Interviewer: What surface does this nanobody cover on its target, a WYL domain-containing protein from an Acidobacteriota bacterium?

Designer: Mostly a patch of beta strands mixing hydrophobic and charged side chains, with a helix at its edge. All structures and binding effects here are computed predictions, not experimental measurements.

Interviewer: The target sequence is: MRSGARACRDSTMREKFRESRRYSVTMRLEPRLAEDFMSWRAAKLIDRADEWITLQAEFEDEEQACFAIMGMSARAEVIEPASLRERVRAGAAAVMARYGAAT

The starting nanobody, numbered sequentially rather than by an antibody scheme, is: QVQLQESGGGLVQPGGSLRLSCAASGSLSSDNARGWYRQTPGNQRELVATIADNGSTIYADSLKGRFTISRENAENTVYLQMNSLKPEDTAIYYCKYVEVVEGGDLEDYWGQGTQVTVSS

Predicted starting complex, target first:
Amino acid sequence: MRSGARACRDSTMREKFRESRRYSVTMRLEPRLAEDFMSWRAAKLIDRADEWITLQAEFEDEEQACFAIMGMSARAEVIEPASLRERVRAGAAAVMARYGAAT
Amino acid sequence: QVQLQESGGGLVQPGGSLRLSCAASGSLSSDNARGWYRQTPGNQRELVATIADNGSTIYADSLKGRFTISRENAENTVYLQMNSLKPEDTAIYYCKYVEVVEGGDLEDYWGQGTQVTVSS
């Protein structure tokens, strides 16, 4: 099992070498956050359900995507790719472990 | 005012196929998504598939591989090809369009629904 923070960091140098490539992520976002993406980033609307907006966004690479999505916390959920979804899940678990179990 | 009209529903035997169509009348922004939901009695509408203006798609996990969504922009139409139909696919299928409108808000449009019945 890999820590999420380490998993994100491990891909950084190789992903920078491929800066021209686009990394597409499908994710569900709360409405205000989705508006920011649609205003400031290239994003494509996919659906709206239960107040949340599903969109496809382009990132420079997987590392940038992982970092950004972790920063959105529970206001974003990765749908695809499955590998990124798992990296975000593992990262969140590692953060929880760092802050310790409730006492 | 955008209005949606579904067609292509009906009765089919298990293992059969149907193709649903939905055409929009009226003016849509170029930034719109189209999709299909379905509903059985006593349940909430559930996602079947959606397709963005760039062709990106999402499918409900249980339907992946059997259903294919596509769109035709020149005619403001979305299609759902349903293969290997099973009795549990029996439902009212609703077309849905979502567009980005001026100011960045979203507008949802729903069709009236078309019945798909899978039984022998």
């Amino acid at each position: 099992m890999r820590s999420g923070a380490r998993a994100c960091r491990d891909s950084t140098m190789r992903e920078k070498f491929r800066e021209s490539r686009r990394y597409s992520v499908t994710m569900r976002l709360e409405p205000r956050l989705a508006e920011d993406f649609m205003s400031w980033r290239a994003a494509k609307l996919i659906d709206r359900a239960d107040e949340w907006i599903t969109l496809q966004a382009e990132f420079e690479d997987e590392e940038q995507a992982c970092f950004a999505i972790m920063g959105m916390s529970a206001r974003a959920e990765v749908i695809e790719p499955a590998s990124l979804r798992e990296r975000v899940r593992a990262g969140a678990a590692a953060v929880m472990a760092r802050y310790g179990a409730a006492t | 005012q955008v209005q949606l009209q579904e067609s292509g529903g009906g009765l089919v035997q298990p293992g059969g196929s149907l193709r649903l169509s939905c055409a929009a009348s009226g003016s849509l922004s170029s930034d719109n998504a189209r999709g299909w939901y379905r509903q059985t009695p006593g349940n909430q509408r559930e996602l079947v598939a959606t397709i963005a203006d760039n062709g990106s798609t999402i499918y409900a996990d249980s339907l992946k591989g059997r259903f294919t969504i596509s769109r035709e922009n020149a005619e403001n139409t979305v299609y759902l090809q349903m293969n290997s139909l099973k009795p549990e696919d029996t439902a009212i299928y609703y077309c849905k369009y979502v567009e980005v409108v001026e100011g960045g808000d979203l507008e949802d449009y729903w069709g009236q629904g078309t019945q798909v019945t899978v039984s022998s």

Each step edits the incumbent, the best binder so far. In CDR2, N54 rests against target K44 and hydrogen-bonds to target Q56. Should N54L be avoided?

Designer: Yes, predicted binding drops sharply, and no reliable pose emerges. Leucine cannot hydrogen-bond through its side chain, and probably suits these polar neighbours badly.

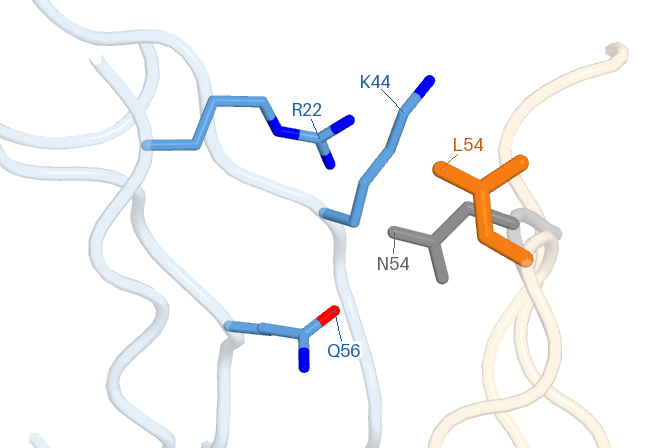
N54L near target R22, K44 and Q56, with the old side chain gray, the new one orange and target residues blue. Here and below, any dashes link polar atoms that lie close in one sampled model; only those that persist from model to model count as bonds in the text.

Interviewer: D31, in CDR1, only grazes target L45. What happens when the binder carries D31P?

Designer: Binding probably deteriorates severely, with no dependable pose. So faint a contact hardly explains it; proline may distort the loop's backbone.

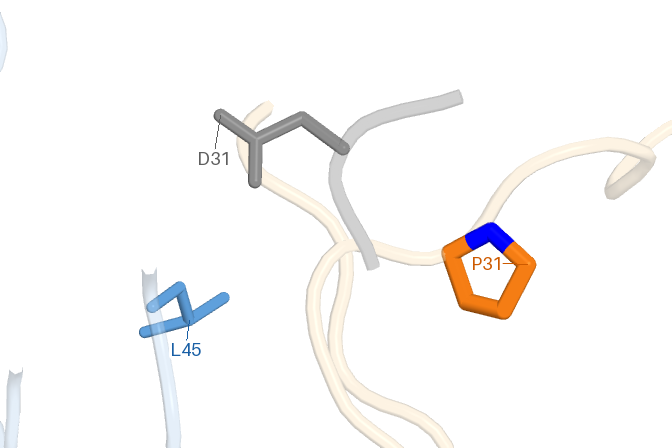
D31P overlaid on the earlier pose, near target L45.

Interviewer: L106, in CDR3, lies against target L45, R48 and I53, and its backbone hydrogen-bonds to R48. Is the L106V variant a stronger binder?

Designer: Yes, it is predicted to be stronger and becomes the incumbent. Valine keeps the same contacts, so they don't explain the gain. Perhaps the shorter side chain fits more comfortably.

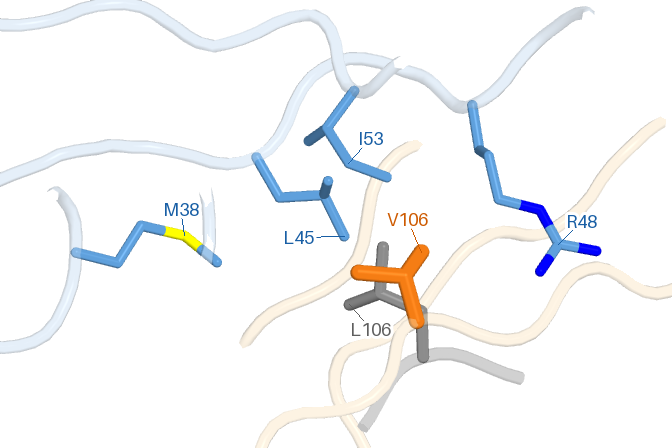
L106V among target M38, L45, R48 and I53.

Interviewer: S56, in CDR2, hydrogen-bonds to target Q56. How does S56W look for binding?

Designer: Unremarkable, with predicted binding about unchanged, so serine stays. Tryptophan leans on Q56 and hydrogen-bonds to target T26 instead, possibly an even trade.

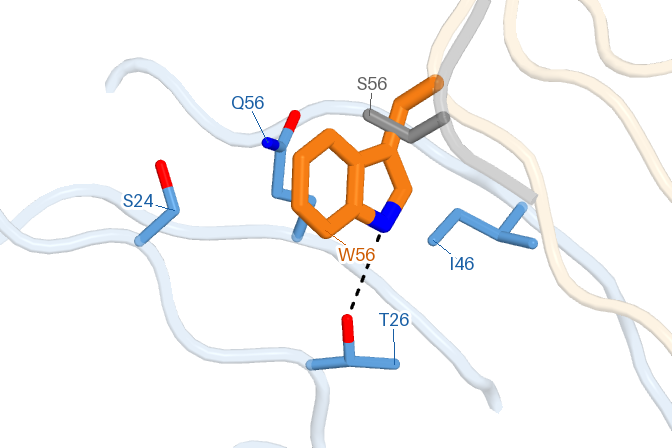
S56W beside target S24, T26, I46 and Q56.

Interviewer: I58, in CDR2, contacts target T26 and I46. K96, in CDR3, forms a salt bridge with target D47 and a hydrogen bond to R48's backbone. V106 sits on target L45, R48 and I53. Would swapping the incumbent for the I58T, K96G, V106D variant improve our hit?

Designer: No, it is a major predicted setback, without a credible pose. Losing the salt bridge and making hydrophobic contacts polar could both hurt, but the edits can't be separated.

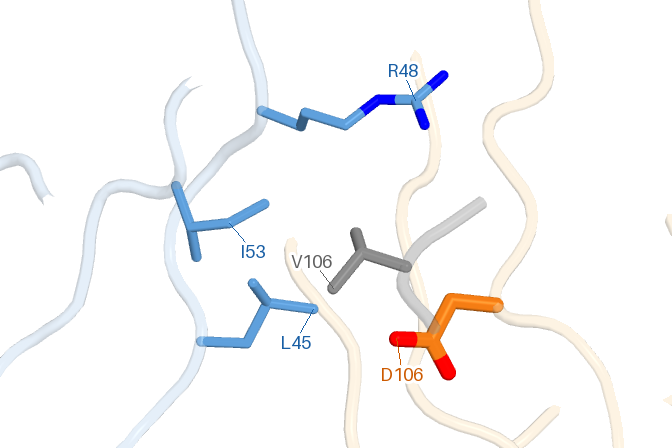
V106D overlaid on the earlier pose, near target L45, R48 and I53.

Interviewer: Back to S56 and its hydrogen bond with target Q56. Should S56F be avoided?

Designer: Not necessarily; it is predicted to be neutral, and the incumbent stands. Phenylalanine rests on target I46 and Q56, which may offset the lost bond.

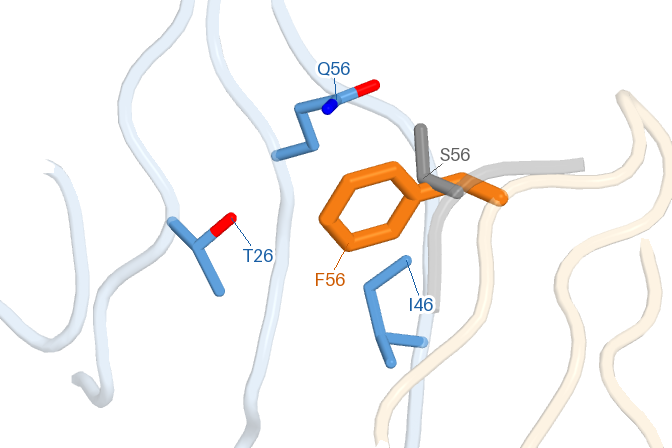
S56F beside target T26, I46 and Q56.

Interviewer: In CDR3, V98 presses on target L45, while E99 just brushes it. What happens with V98K and E99Y together?

Designer: Binding probably deteriorates greatly, and the pose becomes uncertain. A charged lysine against leucine is a plausible cause, though the tyrosine may contribute.

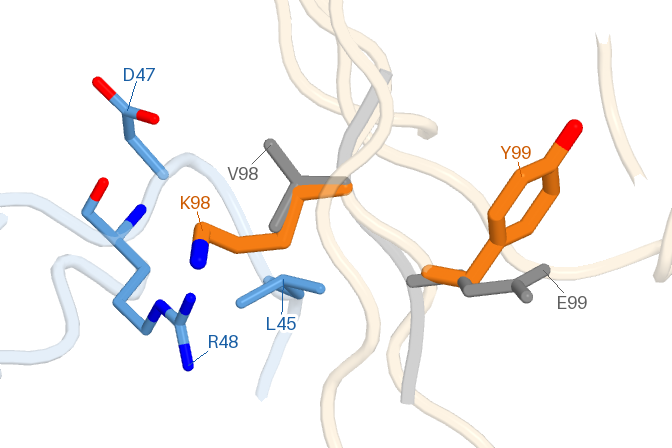
V98K and E99Y overlaid on the earlier pose, near target L45, D47 and R48.

Interviewer: A33, in CDR1, touches target I46. Is the A33Y variant a stronger binder?

Designer: No, it is predicted to be far weaker, with no settled pose. Alanine sits close to the target strand, likely leaving no room for a ring.

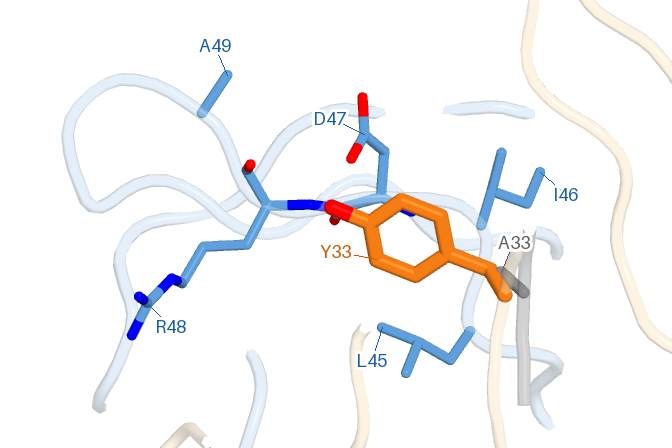
A33Y overlaid on the earlier pose, along target L45 to A49.

Interviewer: Besides A33 on target I46, there is D53 in CDR2, which contacts target K44 and forms a salt bridge with it. How does A33L with D53E look?

Designer: Very poor in the prediction, which finds no convincing pose. Leucine may crowd the strand, or glutamate may keep the charge but misplace it.

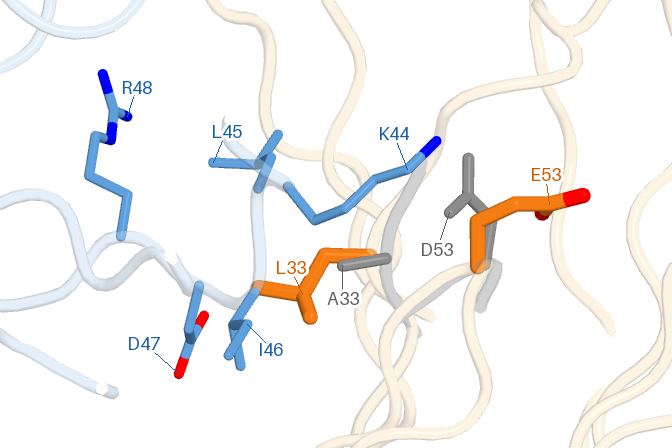
A33L and D53E overlaid on the earlier pose, along target K44 to R48.

Interviewer: S56 hydrogen-bonds to target Q56, while CDR3's E99 and G103 skim target L45 and E35 respectively. Would switching to S56R, E99D and G103E improve our hit?

Designer: No, it is a predicted setback. Arginine lies against Q56 without the hydrogen bond, and neither new acid holds a contact. E103 might be repelled by target E35, but no edit is isolated.

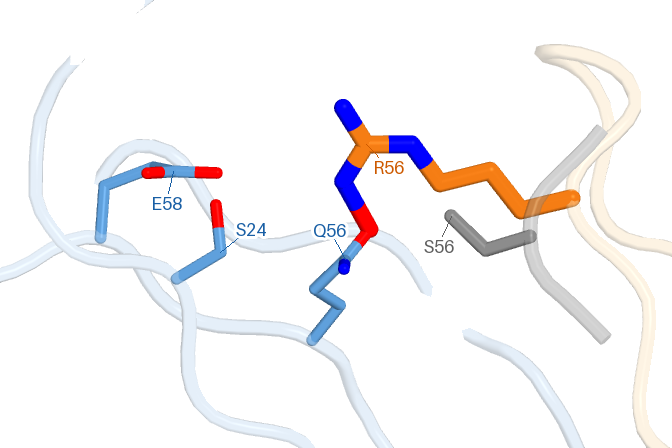
S56R near target S24, Q56 and E58.

Interviewer: I58 contacts target T26 and I46, and CDR3's D105 sits near target E35, another acid. Should I58L with D105G be avoided?

Designer: No, the pair boosts predicted binding and joins L106V in the incumbent. Leucine keeps I46 but leaves T26, and glycine only grazes E35. Relief of charge repulsion is plausible, though either edit could be responsible.

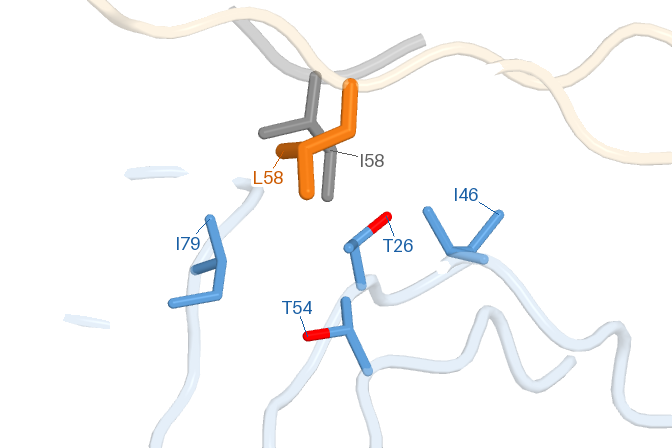
I58L near target T26, I46, T54 and I79.

Interviewer: Now L58 rests on target I46, and V106 on target L45, R48 and I53. What happens with the reversions L58I and V106L?

Designer: Binding probably deteriorates a lot. I58 regains target T26, L106 keeps the same partners, and binder A52 gains target I46, but binder V100 loses target M38 and L45. Leucine may displace that part of CDR3, which would fit the earlier gain from valine. Evidently G105 alone isn't enough.

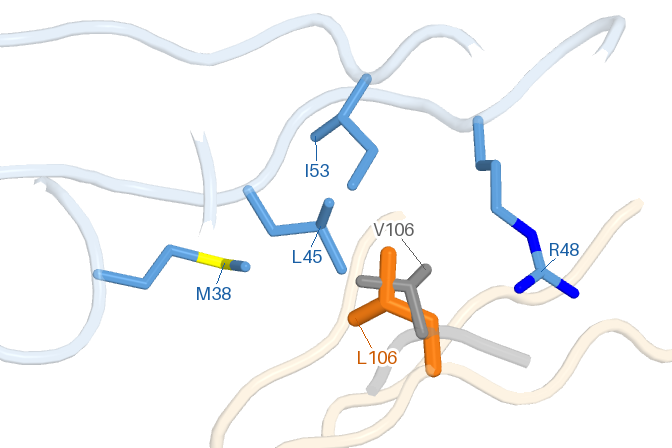
V106L among target M38, L45, R48 and I53.

Interviewer: A33 touches target I46, D53 pairs with target K44, and CDR3's E107 has no lasting contact. Is the A33V, D53T, E107Y variant stronger?

Designer: No, it is expected to be much weaker and has no reliable pose. Threonine gives up the salt bridge and valine adds bulk near the strand, but the blame can't be assigned.

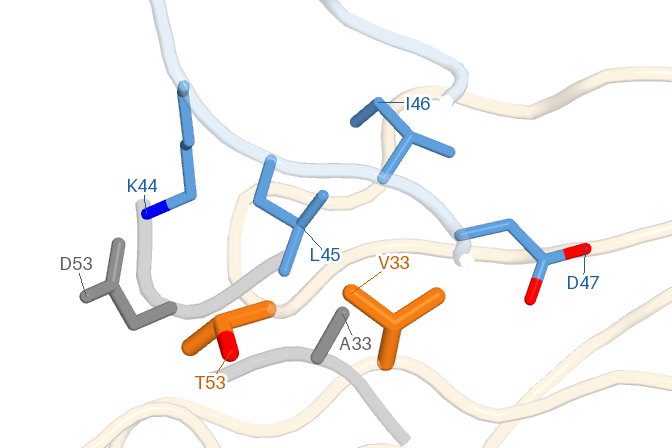
A33V and D53T along target K44, L45, I46 and D47.

Interviewer: T50, in CDR2, lies against target D47, and V100, in CDR3, against target M38 and L45. How does T50P with V100D look?

Designer: Poor; modelled binding falls steeply and no clear pose remains. Proline may disrupt the binder's strand, and aspartate brings charge to a hydrophobic patch. Either might suffice.

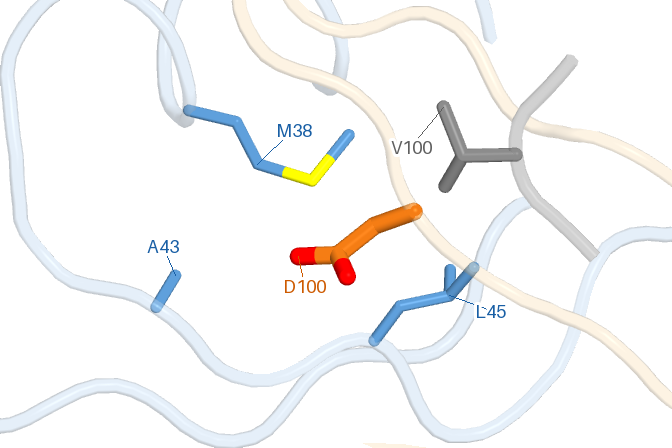
V100D near target M38, A43 and L45.

Interviewer: S56 still bonds to target Q56, and V106 sits on target L45, R48 and I53. Would moving to S56N and V106I improve our hit?

Designer: No, the prediction is a setback. Asparagine keeps the hydrogen bond and adds packing on Q56, while isoleucine retains valine's partners. The contacts don't explain it, though extra bulk at 106 may again be unwelcome.

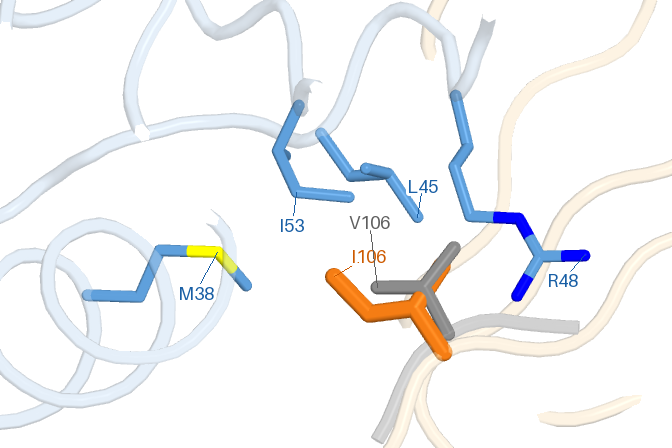
V106I among target M38, L45, R48 and I53.

Interviewer: A33 touches target I46, K96 holds target D47 and R48's backbone, and V106 meets target L45, R48 and I53. Should A33D, K96E and V106I together be avoided?

Designer: Yes, predicted binding drops, and the binder docks differently. D33 pairs with target K44 and bonds to L45's backbone, E96 loses steady contact, and I106 moves to target A43, Q56 and E58. Reversing the charge facing D47 may help drive the shift.

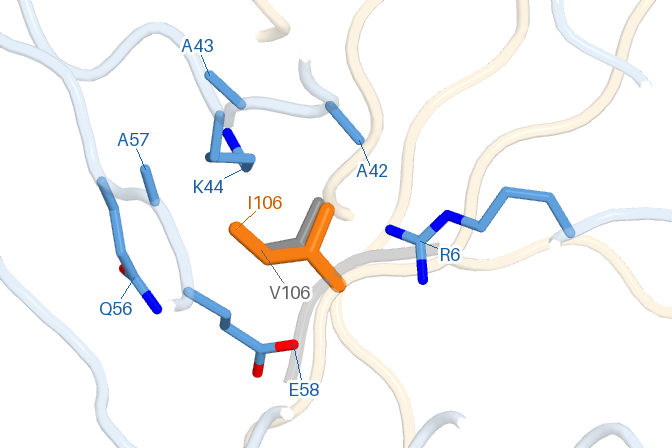
V106I near target A43, Q56 and E58, with the old binder overlaid on the new pose.

Interviewer: A52, in CDR2, lightly touches target L45 and I46. What happens when the binder carries A52Y?

Designer: Binding probably deteriorates badly, leaving no trustworthy pose. As at position 33, there seems to be too little space for tyrosine.

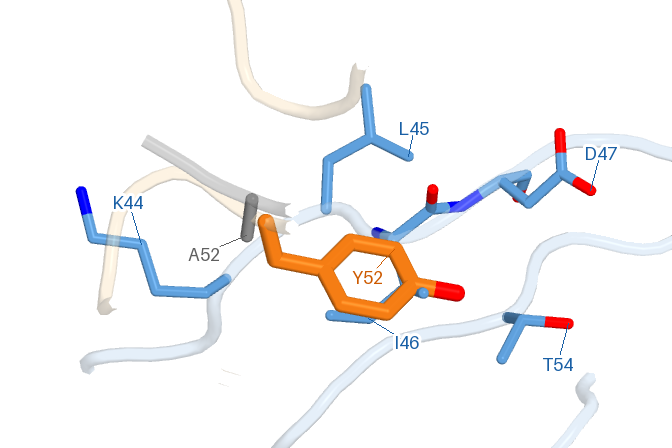
A52Y overlaid on the earlier pose, near target K44 to D47 and T54.

Interviewer: R34, in CDR1, has no lasting contact, S56 bonds to target Q56, and E99 brushes target L45. Is the R34M, S56W, E99Q variant stronger?

Designer: Yes, it is predicted to be stronger, and all these edits enter the incumbent. W56 covers target S24, I46 and Q56 and hydrogen-bonds to T26, which binder L58 now touches too. M34 still makes no steady contact, and Q99 only brushes L45. The broader packing may help, but S56W alone was neutral earlier, so it can't take sole credit.

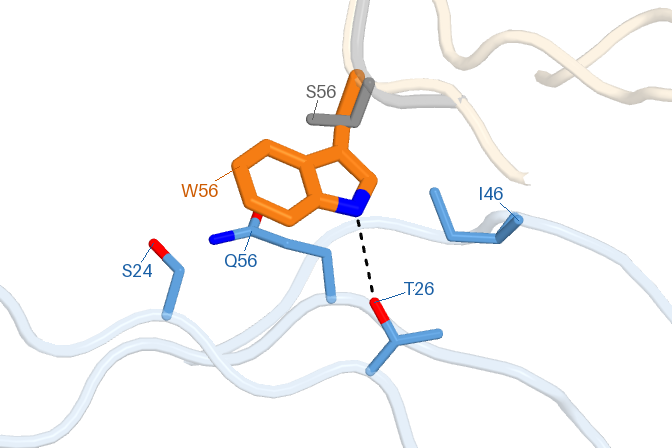
S56W beside target S24, T26, I46 and Q56.

Interviewer: V98 presses on target L45. How does V98F look for binding?

Designer: Poor, with a large predicted loss, so valine stays. Phenylalanine keeps L45 and reaches target D47, but binder K96 loses its salt bridge to D47, binder Y37 its packing there, and binder L58 its contact with target T26. The ring probably pushes aside more useful contacts than it adds.

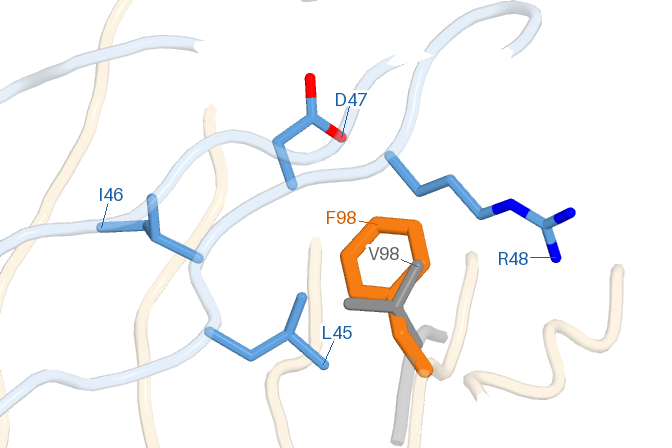
V98F beside target L45, I46, D47 and R48.

Interviewer: Which design comes out best overall?

Designer: The one carrying R34M, S56W, I58L, E99Q, D105G and L106V. It is predicted to bind far better than the start, although its modelled interface is only moderately certain.

Its sequence is: QVQLQESGGGLVQPGGSLRLSCAASGSLSSDNAMGWYRQTPGNQRELVATIADNGWTLYADSLKGRFTISRENAENTVYLQMNSLKPEDTAIYYCKYVQVVEGGGVEDYWGQGTQVTVSS

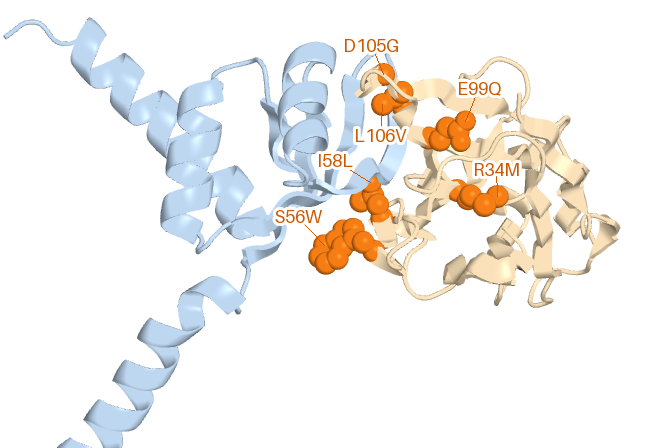
The final complex, with the target pale blue, the binder pale orange and side chains that differ from the start as orange spheres.

Interviewer: So what does this target want from a binder?

Designer: The predictions favor a close fit along the target strand from K44 to R48, with matching charges: binder D53 for K44, K96 for D47 and D108 for R48. The framework's Y37 also hydrogen-bonds to D47, and N54 offers a polar side chain beside K44.

Target L45 suits compact hydrophobic partners, here valines at binder positions 98, 100 and 106. Target I46 is covered by binder A33, T50, W56 and L58, and position 56 has room for an aromatic ring.

The predictions argue against bulky rings at binder positions 33, 52 and 98, proline at 31, and leucine at 54 or 106. Less certainly, because those edits came in groups, they disfavor charges on the hydrophobic patch, an acid near target E35, and giving up the salt bridges to target K44 and D47.